Changing a minibinder against a predicted NTP pyrophosphohydrolase

The target is a predicted NTP pyrophosphohydrolase from Rikenellaceae.

Target sequence: MRKVYYLDNVVAFGTSQECASLSAPAEASWLVIDAGALDAGAGIMLGLTNLQRIFETAKSVAFVSPTQEDADRFFAEFASQFVPIEAGGGLVASPRGEVLMIFRNGRWDLPKGKLEPGEEIAQCAVREVEEECGIAGLELGKLLTRTYHLYELRGKWILKRTTWYAMANDGAGELVPQAEEGITDIRWIAPDNLHFYVENTYPTIREVFAAAKKG

Starting binder sequence: MELPEKIRELLYFALKLYKLDPEDVDIVTVEFNGDGNISRFTVVDNDKKALDFTVSDDGTVSVKFVEL

In silico complex, binder last:
């Protein structure tokens, strides 16, 4: 199931089987729409204005398709309205189980950034963690998940897909926030304290932590 | 009969998605749970198309299209 986050709202695209186990974020209930009965092109008609309006009433909206192929087509129609951006990021652990997190825009986040021309997504993820945190010696681990985030920048609506990798680092190096990216703090978060940070992060980042637990 | 404001907003959103005119639809059934809250309702348009709404105990609303 693909979940696209807009602030603390979500629109999801999947099949009946995937939707049977839906849980609402932050005690919000779902609006579940039978997408199999919608006309071709309905994913484009589901414009941002309609989503913003319905998000005032239903914070979580799911479109249920008969097959994965139909769900993928509906999502592609929806996504075609936005400027696509690819990004890579990392969930970095120390040998002590500490997790590297950054503070930006008033929230704790994971290090991530845009894919550059000619770059592979895994290279992007490592480079962005190194640049944003001022560290080296990252060991690249498994792909954890991909998250989708919708936001406005300079009058354009962007659909960002972020590919997330598990990473390891010895935790010995100095942390240097990349201030020009608005990063004002970086911390190794001890396992016992992690829940305070995860509770107050973005929904996409909570998905990354959930994916790491399943692994 | 008046639907609660939240339900009415969900109805109008669904009507727009299924390209049904609000002026051409009628509410033909309404069901209530043991607490007196709406648990299901159906709207039908002039072309014998129907939207069937169910409201679960957790507040989740499911919308299905039915053609008759």
């Amino acid at each position: 199931m693909r979940k696209v986050y807009y602030l603390d709202n979500v629109v999801a695209f999947g099949t009946s089987q995937e939707c049977a186990s839906l849980s609402a974020p932050a005690e919000a209930s779902w609006l579940v729409i039978d997408a199999g009965a919608l006309d071709a092109g309905a994913g484009i008609m589901l414009g941002l204005t309609n989503l913003q309006r319905i998000f005032e009433t239903a914070k979580s909206v799911a479109f249920v398709s008969p097959t994965q192929e139909d769900a993928d087509r509906f999502f592609a129609e929806f996504a075609s309205q936005f400027v696509p951006i690819e990004a890579g990021g990392g969930l970095v652990a120390s040998p002590r189980g500490e997790v590297l997190m950054i503070f930006r825009n008033g929230r704790w986040d994971l290090p991530k950034g845009k894919l550059e021309p000619g770059e592979e997504i895994a290279q992007c993820a490592v480079r962005e963690v190194e640049e944003e945190c001022g560290i080296a010696g990252l060991e690249l681990g498994k792909l954890l998940t991909r998250t989708y985030h919708l936001y406005e920048l300079r009058g354009k609506w962007i659909l960002k897909r972020t590919t997330w990798y598990a990473m390891a680092n010895d935790g010995a190096g100095e942390l240097v926030p990349q201030a020009e990216e608005g990063i004002t703090d970086i911390r190794w978060i001890a396992p016992d304290n992690l829940h305070f940070y995860v509770e107050n992060t973005y929904p996409t980042i909570r998905e990354v932590f959930a994916a790491a637990k399943k692994g | 009969m008046e639907l609660p404001e939240k339900i009415r907003e969900l109805l109008y959103f669904a009507l727009k998605l299924y390209k049904l005119d609000p002026e051409d639809v009628d509410i033909v059934t309404v069901e209530f749970n043991g607490d007196g809250n709406i648990s299901r309702f159906t709207v039908v348009d002039n072309d014998k198309k129907a939207l069937d709404f169910t409201v679960s105990d957790d507040g989740t609303v499911s919308v299905k299209f039915v053609e008759l």

All structures and binding effects here are computed rather than measured, so they may be mistaken.

Design 1. What does Y18->R do to the starting binder? Y18, in the binder's first helix, rests against target I33, A37 and L38 and hydrogen bonds to the backbone of target D34.

Prediction: Binding is predicted to be weaker, so the starting binder remains the working design. Arginine only grazes target L38, and the salt bridge from binder K19 to target D39 is lost. Binder F13 gains contact with target I33 and F63, but that apparently cannot replace a ring covering a nonpolar patch.

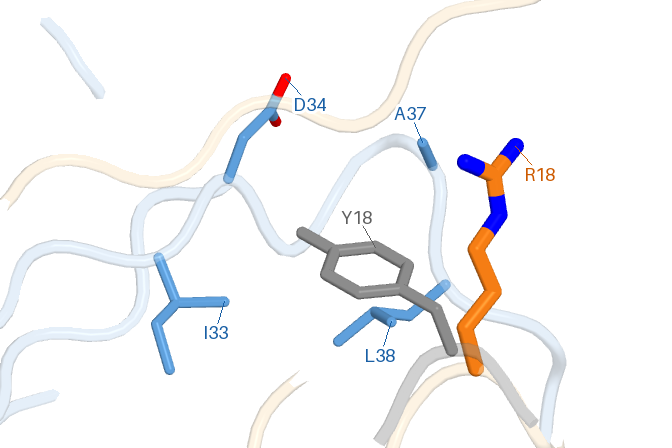
Y18->R beside target I33, D34, A37 and L38, with the old side chain in gray, the new one in orange and target residues in blue. These views use one predicted model apiece and draw its polar contacts as dashes; the discussion ignores those that don't recur across predictions.

Design 2. How does the binder fare with K64->L? K64 lies in its fourth strand and only brushes target D34.

Prediction: Predicted affinity is about the same, and the change is not kept. Leucine lies against target D34, and binder F65 gains a backbone hydrogen bond to that residue, yet these added contacts bring no clear benefit.

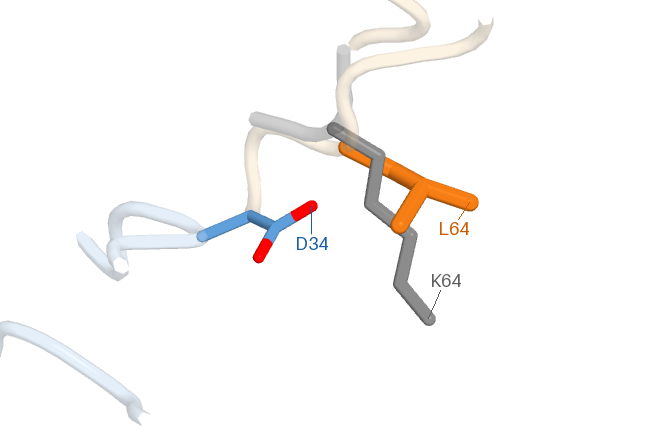
K64->L shown with target D34.

Design 3. What follows from G59->Y? This glycine in the binder's fourth strand makes a backbone hydrogen bond to target S29.

Prediction: Predicted affinity falls, and G59 stays. Tyrosine loses the hydrogen bond and makes only glancing contact with target S29 and W30. Glycine allows backbone shapes that other residues resist, which may help the strand approach the target here.

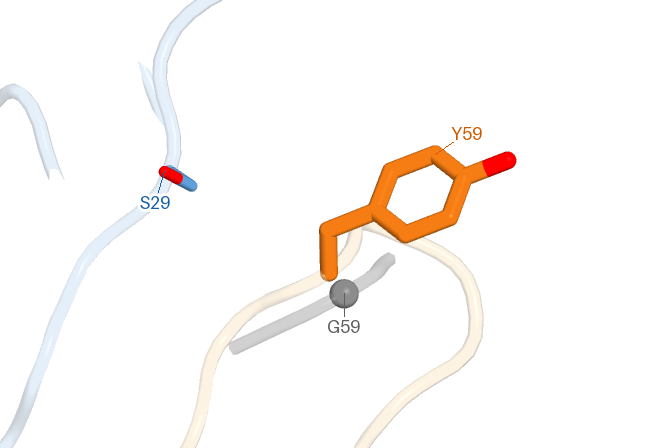
G59->Y next to target S29.

Design 4. What is the effect of V63->T? In the same strand, binder V63 forms backbone hydrogen bonds with target V32 and D34, while its side chain meets target I33.

Prediction: Predicted binding is weaker, so valine is retained. Threonine keeps the pairing with target V32 and adds a hydrogen bond to its backbone, but loses the D34 pairing and the I33 contact. Though similar to valine in size, it carries a hydroxyl that probably suits this nonpolar spot poorly.

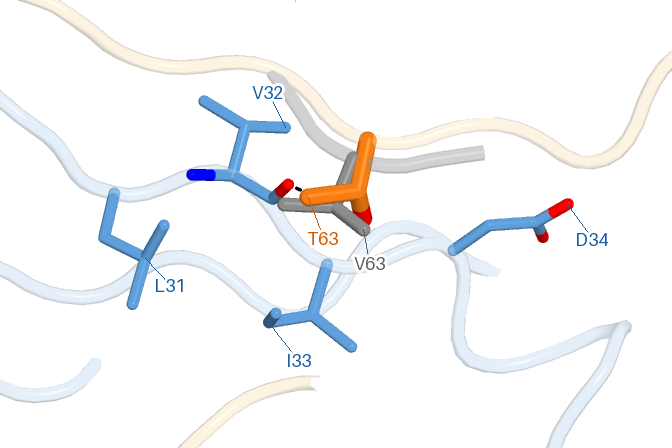
V63->T alongside target L31, V32, I33 and D34.

Design 5. What happens with F13->S? From the binder's first helix, F13 reaches target L31, L46, N50 and I54.

Prediction: The predicted affinity falls, and the change is dropped. Of those four residues serine reaches only I54, and binder L10 loses its own contact with target I54. A small polar side chain likely leaves this mostly hydrophobic hollow unfilled.

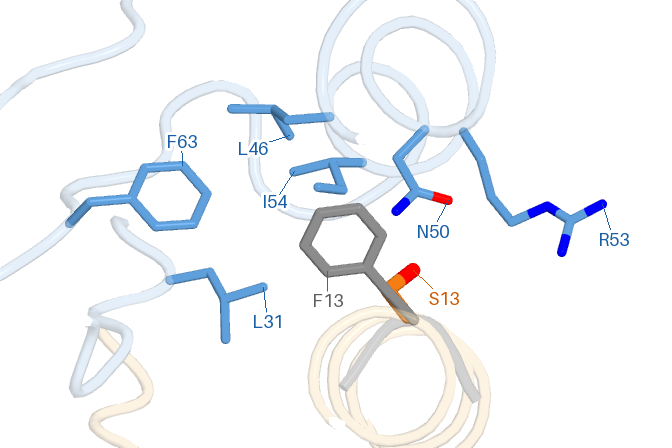
F13->S among target L31, L46, N50, R53, I54 and F63.

Design 6. How does K16->M affect binding? Binder K16, in the first helix, hydrogen bonds to target N50 and sits near the positive charge of target R53.

Prediction: Predicted binding is stronger, and this becomes the working design. Methionine gives up the hydrogen bond and settles against target M45 and N50. The gain plausibly comes from removing repulsion between like charges, adding nonpolar contact, or both.

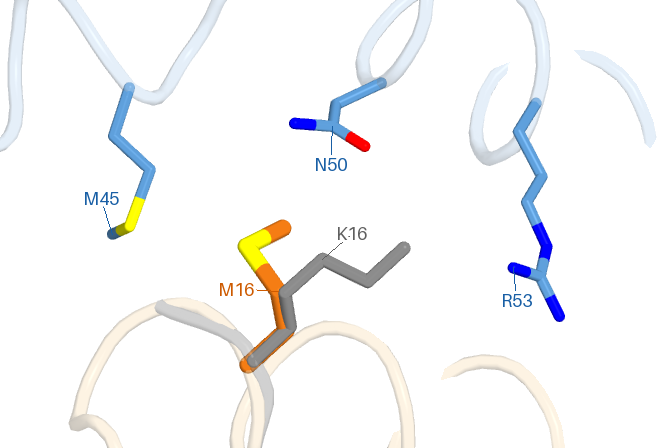
K16->M with target M45, N50 and R53.

Design 7. With M16 in place, what does K6->S do? K6, early in the binder's first helix, leans on target T57.

Prediction: Predicted affinity holds roughly steady, and K6 stays. Serine scarcely reaches target T57, which suggests that the lysine's contact contributes little.

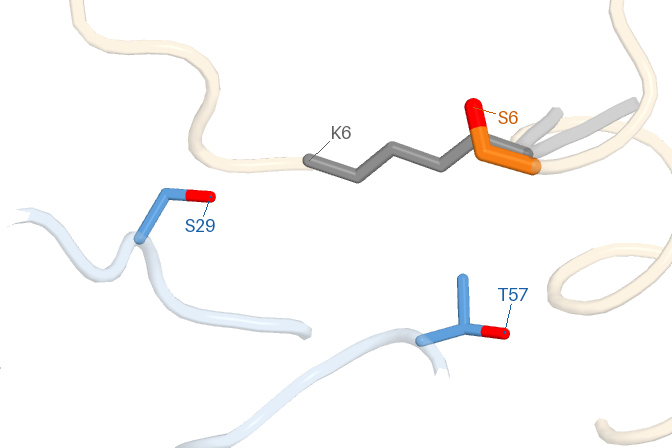
K6->S near target S29 and T57.

Design 8. What about K6->N? This replaces the same binder lysine, resting on target T57, with a neutral amide.

Prediction: There is little difference in predicted binding, and the change is set aside. Asparagine also makes only faint contact with target T57, so neither length nor positive charge seems necessary here.

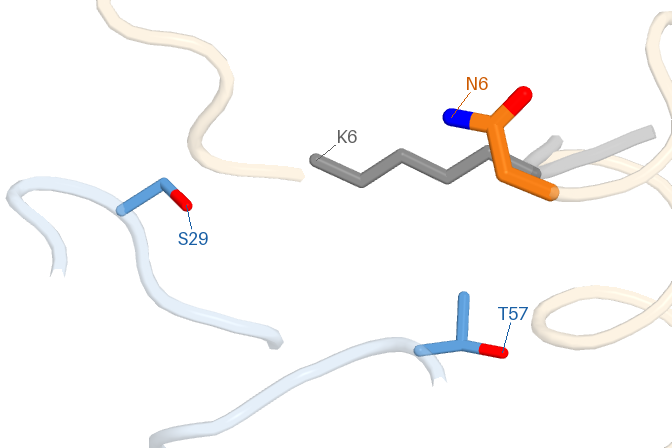
K6->N near target S29 and T57.

Design 9. What comes of Y18->N? The binder's tyrosine covers target I33, A37 and L38 and hydrogen bonds to the target backbone at D34.

Prediction: Predicted affinity falls sharply, so Y18 remains. Asparagine keeps just a trace of contact with target L38, although binder F13 again picks up target I33 and F63. Both arginine and asparagine give up most of this patch, pointing to a need for a large hydrophobic surface.

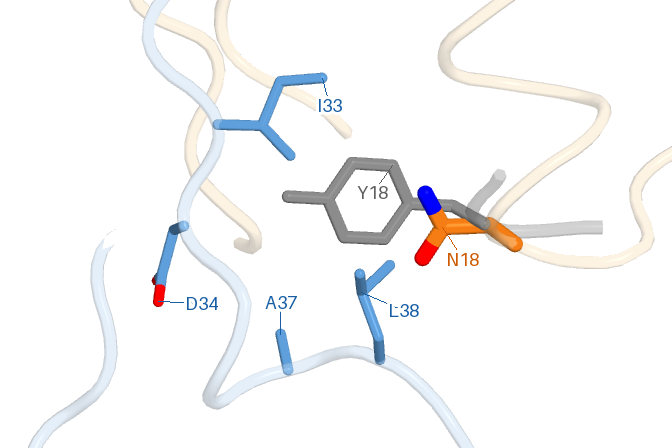
Y18->N beside target I33, D34, A37 and L38.

Design 10. How does K6->R compare with the working design? The binder lysine against target T57 is exchanged for another long, positive residue.

Prediction: Predicted binding is essentially unchanged, and lysine is kept. Arginine preserves the contact with target T57 but does no better than serine or asparagine, as might be expected at a tolerant edge of the interface.

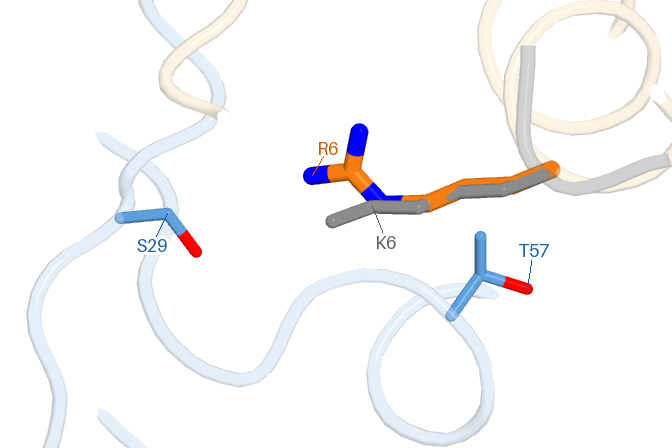
K6->R near target S29 and T57.

Design 11. What does F65->Y bring? F65, in the binder's fourth strand, lies against target A37.

Prediction: Predicted affinity stays about level, and F65 is retained. Tyrosine meets target A37 as well. The shared ring probably supplies that contact, with no new partner on the target for the hydroxyl.

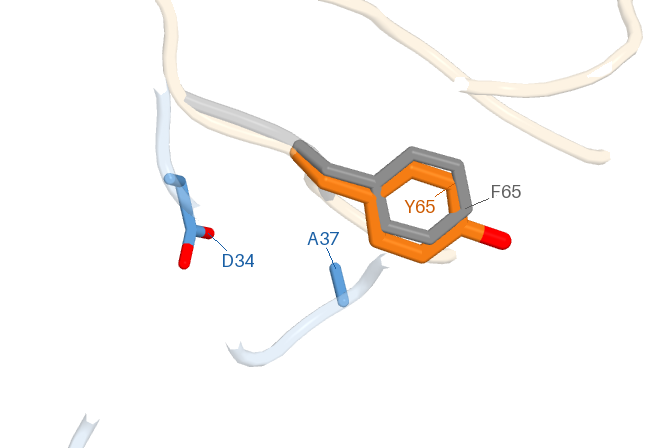
F65->Y with target D34 and A37.

Design 12. What is the result of K19->S? K19, in the loop after the binder's first helix, forms a salt bridge with target D39.

Prediction: Binding is predicted to be much the same, and the change is not carried forward. Serine loses the bridge and only skims target D39 and M45. Salt bridges at a protein's surface often add little because water competes for both charges, which may be the case here.

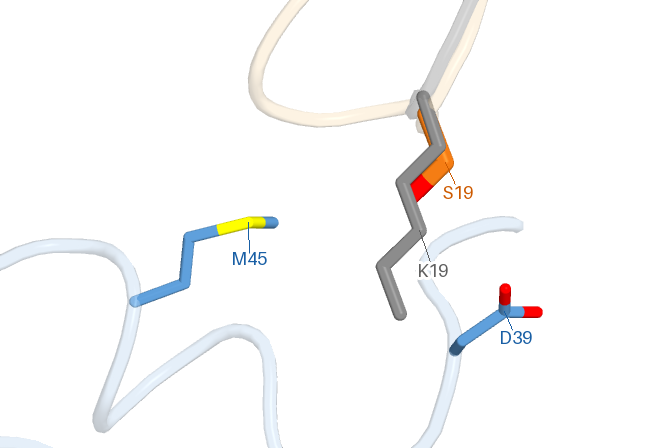
K19->S with target D39 and M45.

Design 13. What happens with Y18->F? Binder Y18 contacts target I33, A37 and L38, and the hydroxyl being removed bonds to the backbone of target D34.

Prediction: Predicted affinity hardly moves, and the working design keeps tyrosine. Phenylalanine holds all three nonpolar contacts without the hydrogen bond. Taken with the arginine and asparagine designs, this suggests that the ring is what matters at this position.

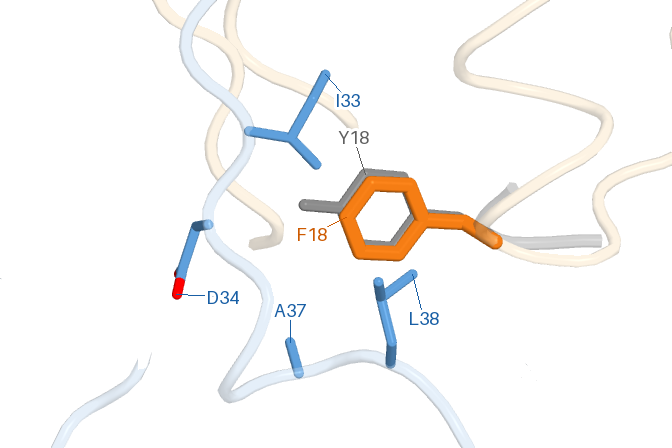
Y18->F beside target I33, D34, A37 and L38.

Design 14. How does the binder respond to L17->W? L17, in its first helix, nestles against target I33 and F63.

Prediction: Predicted binding is much weaker, so leucine stays. Tryptophan touches more of the target, reaching L31, I33, L46, I54 and F63, but its neighbors lose ground. Binder F13 gives up target L31 and L46 and meets R53 instead, while binder M16 loses target M45. The bulky ring seems to crowd them out of space they already fill well.

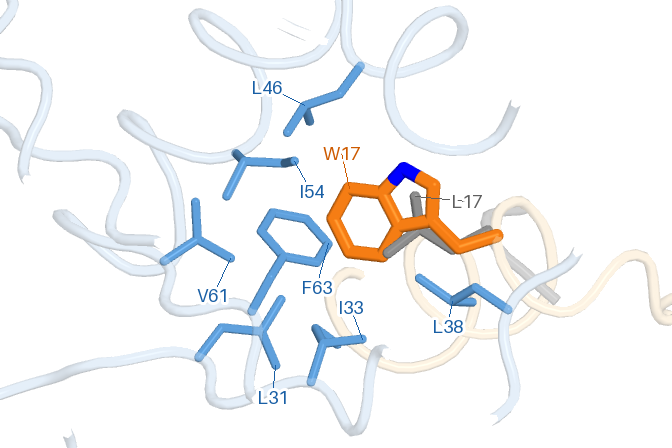
L17->W among target L31, I33, L38, L46, I54, V61 and F63.

Design 15. What does V61->I do? Binder V61, in the fourth strand, pairs its backbone with target W30 and V32 and rests its side chain on target L31.

Prediction: Affinity is predicted to fall, and the change is discarded. Isoleucine makes the same contacts, so they do not explain the result. There may simply be too little room for its extra carbon.

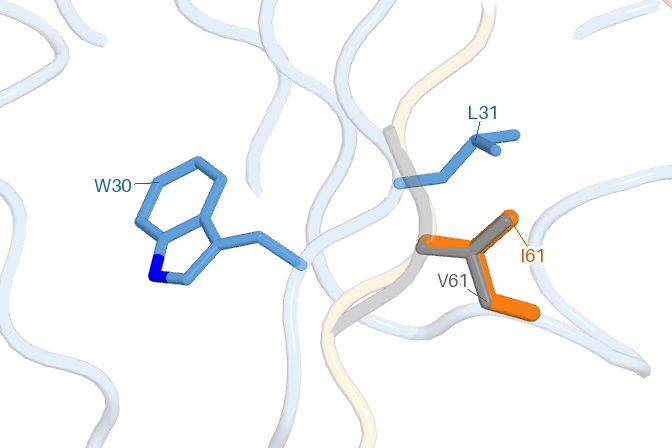
V61->I alongside target W30 and L31.

Design 16. What follows from L10->I? In the working design, L10 of the first helix touches target L31 and T57.

Prediction: Predicted affinity rises, and I10 joins M16 in the working design. Isoleucine keeps both contacts, and binder F13, a helical turn away, now also reaches target I33. Branching closer to the backbone may let the neighboring ring seat itself more snugly.

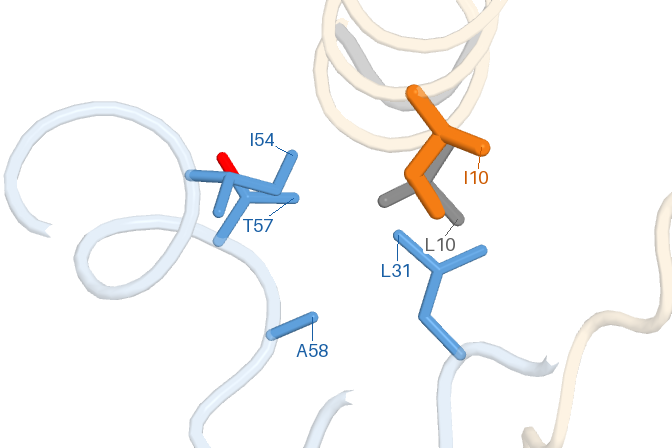
L10->I with target L31, I54, T57 and A58.

Design 17. What is the effect of F13->M? Binder F13 now contacts target L31, I33, L46, N50, I54 and F63.

Prediction: The design has weaker predicted binding, so F13 is kept. Methionine reaches only target L31 and I54, and binder I10 loses target L31. Since both serine and methionine fall short, the site appears to favor the breadth of the ring as well as its nonpolar character.

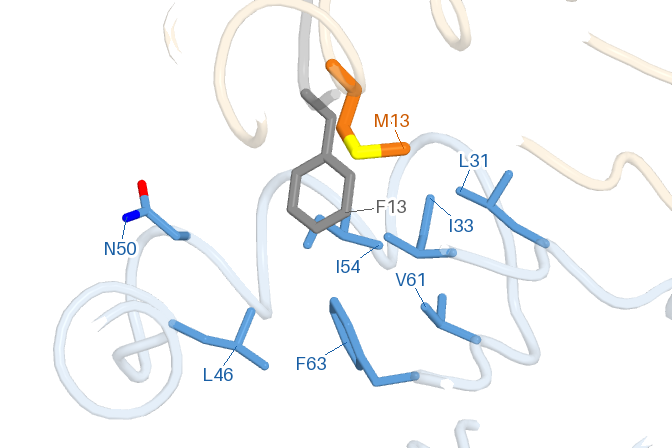
F13->M among target L31, I33, L46, N50, I54, V61 and F63.

Design 18. How does K64->R fare? Binder K64, in the fourth strand, has only marginal contact with target D34.

Prediction: No clear shift in predicted affinity appears, and lysine stays. Arginine likewise just grazes target D34, forming no salt bridge. Together with the leucine design, this implies that the side chain here matters little.

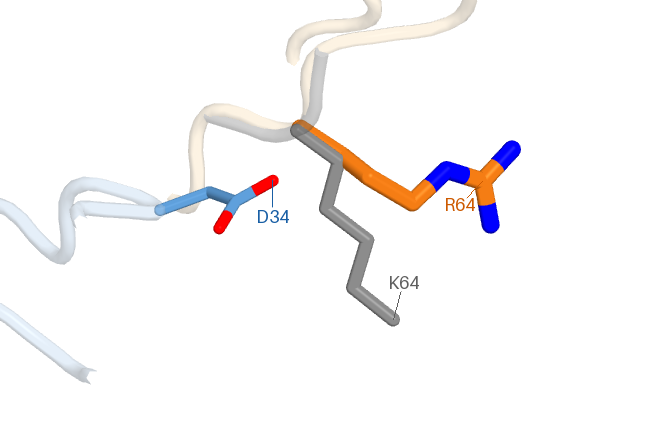
K64->R shown with target D34.

The best design overall carries L10->I + K16->M. Its predicted binding is stronger than that of the starting binder, and its interface is modelled with confidence.

Final binder sequence: MELPEKIREILYFALMLYKLDPEDVDIVTVEFNGDGNISRFTVVDNDKKALDFTVSDDGTVSVKFVEL

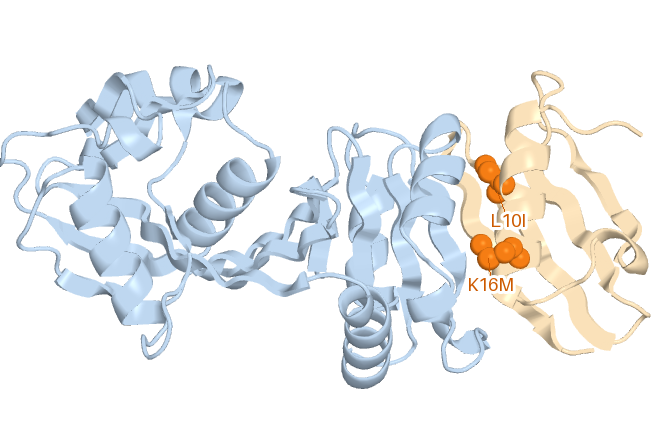
The whole final complex, with the target in pale blue, the binder in pale orange and the changed side chains I10 and M16 as orange spheres.

The predictions favor a binder whose first helix fits nonpolar side chains closely against target L31, I33, L46, I54, F63 and their neighbors. On the binder, that means phenylalanine at 13, an aromatic ring at 18 (tyrosine or phenylalanine), leucine over tryptophan at 17, and isoleucine over leucine at 10. At binder position 16, near target M45 and R53, neutral methionine is preferred to positive lysine.

They also favor a fourth strand that pairs its backbone with target W30, V32 and D34, with glycine at binder position 59 and valine at 61 and 63. Binder positions 6, 19, 64 and 65 tolerate the replacements tried. To preserve predicted affinity, avoid removing the rings at 13 and 18, adding bulk at 17, 59 or 61, or putting a polar side chain at 63.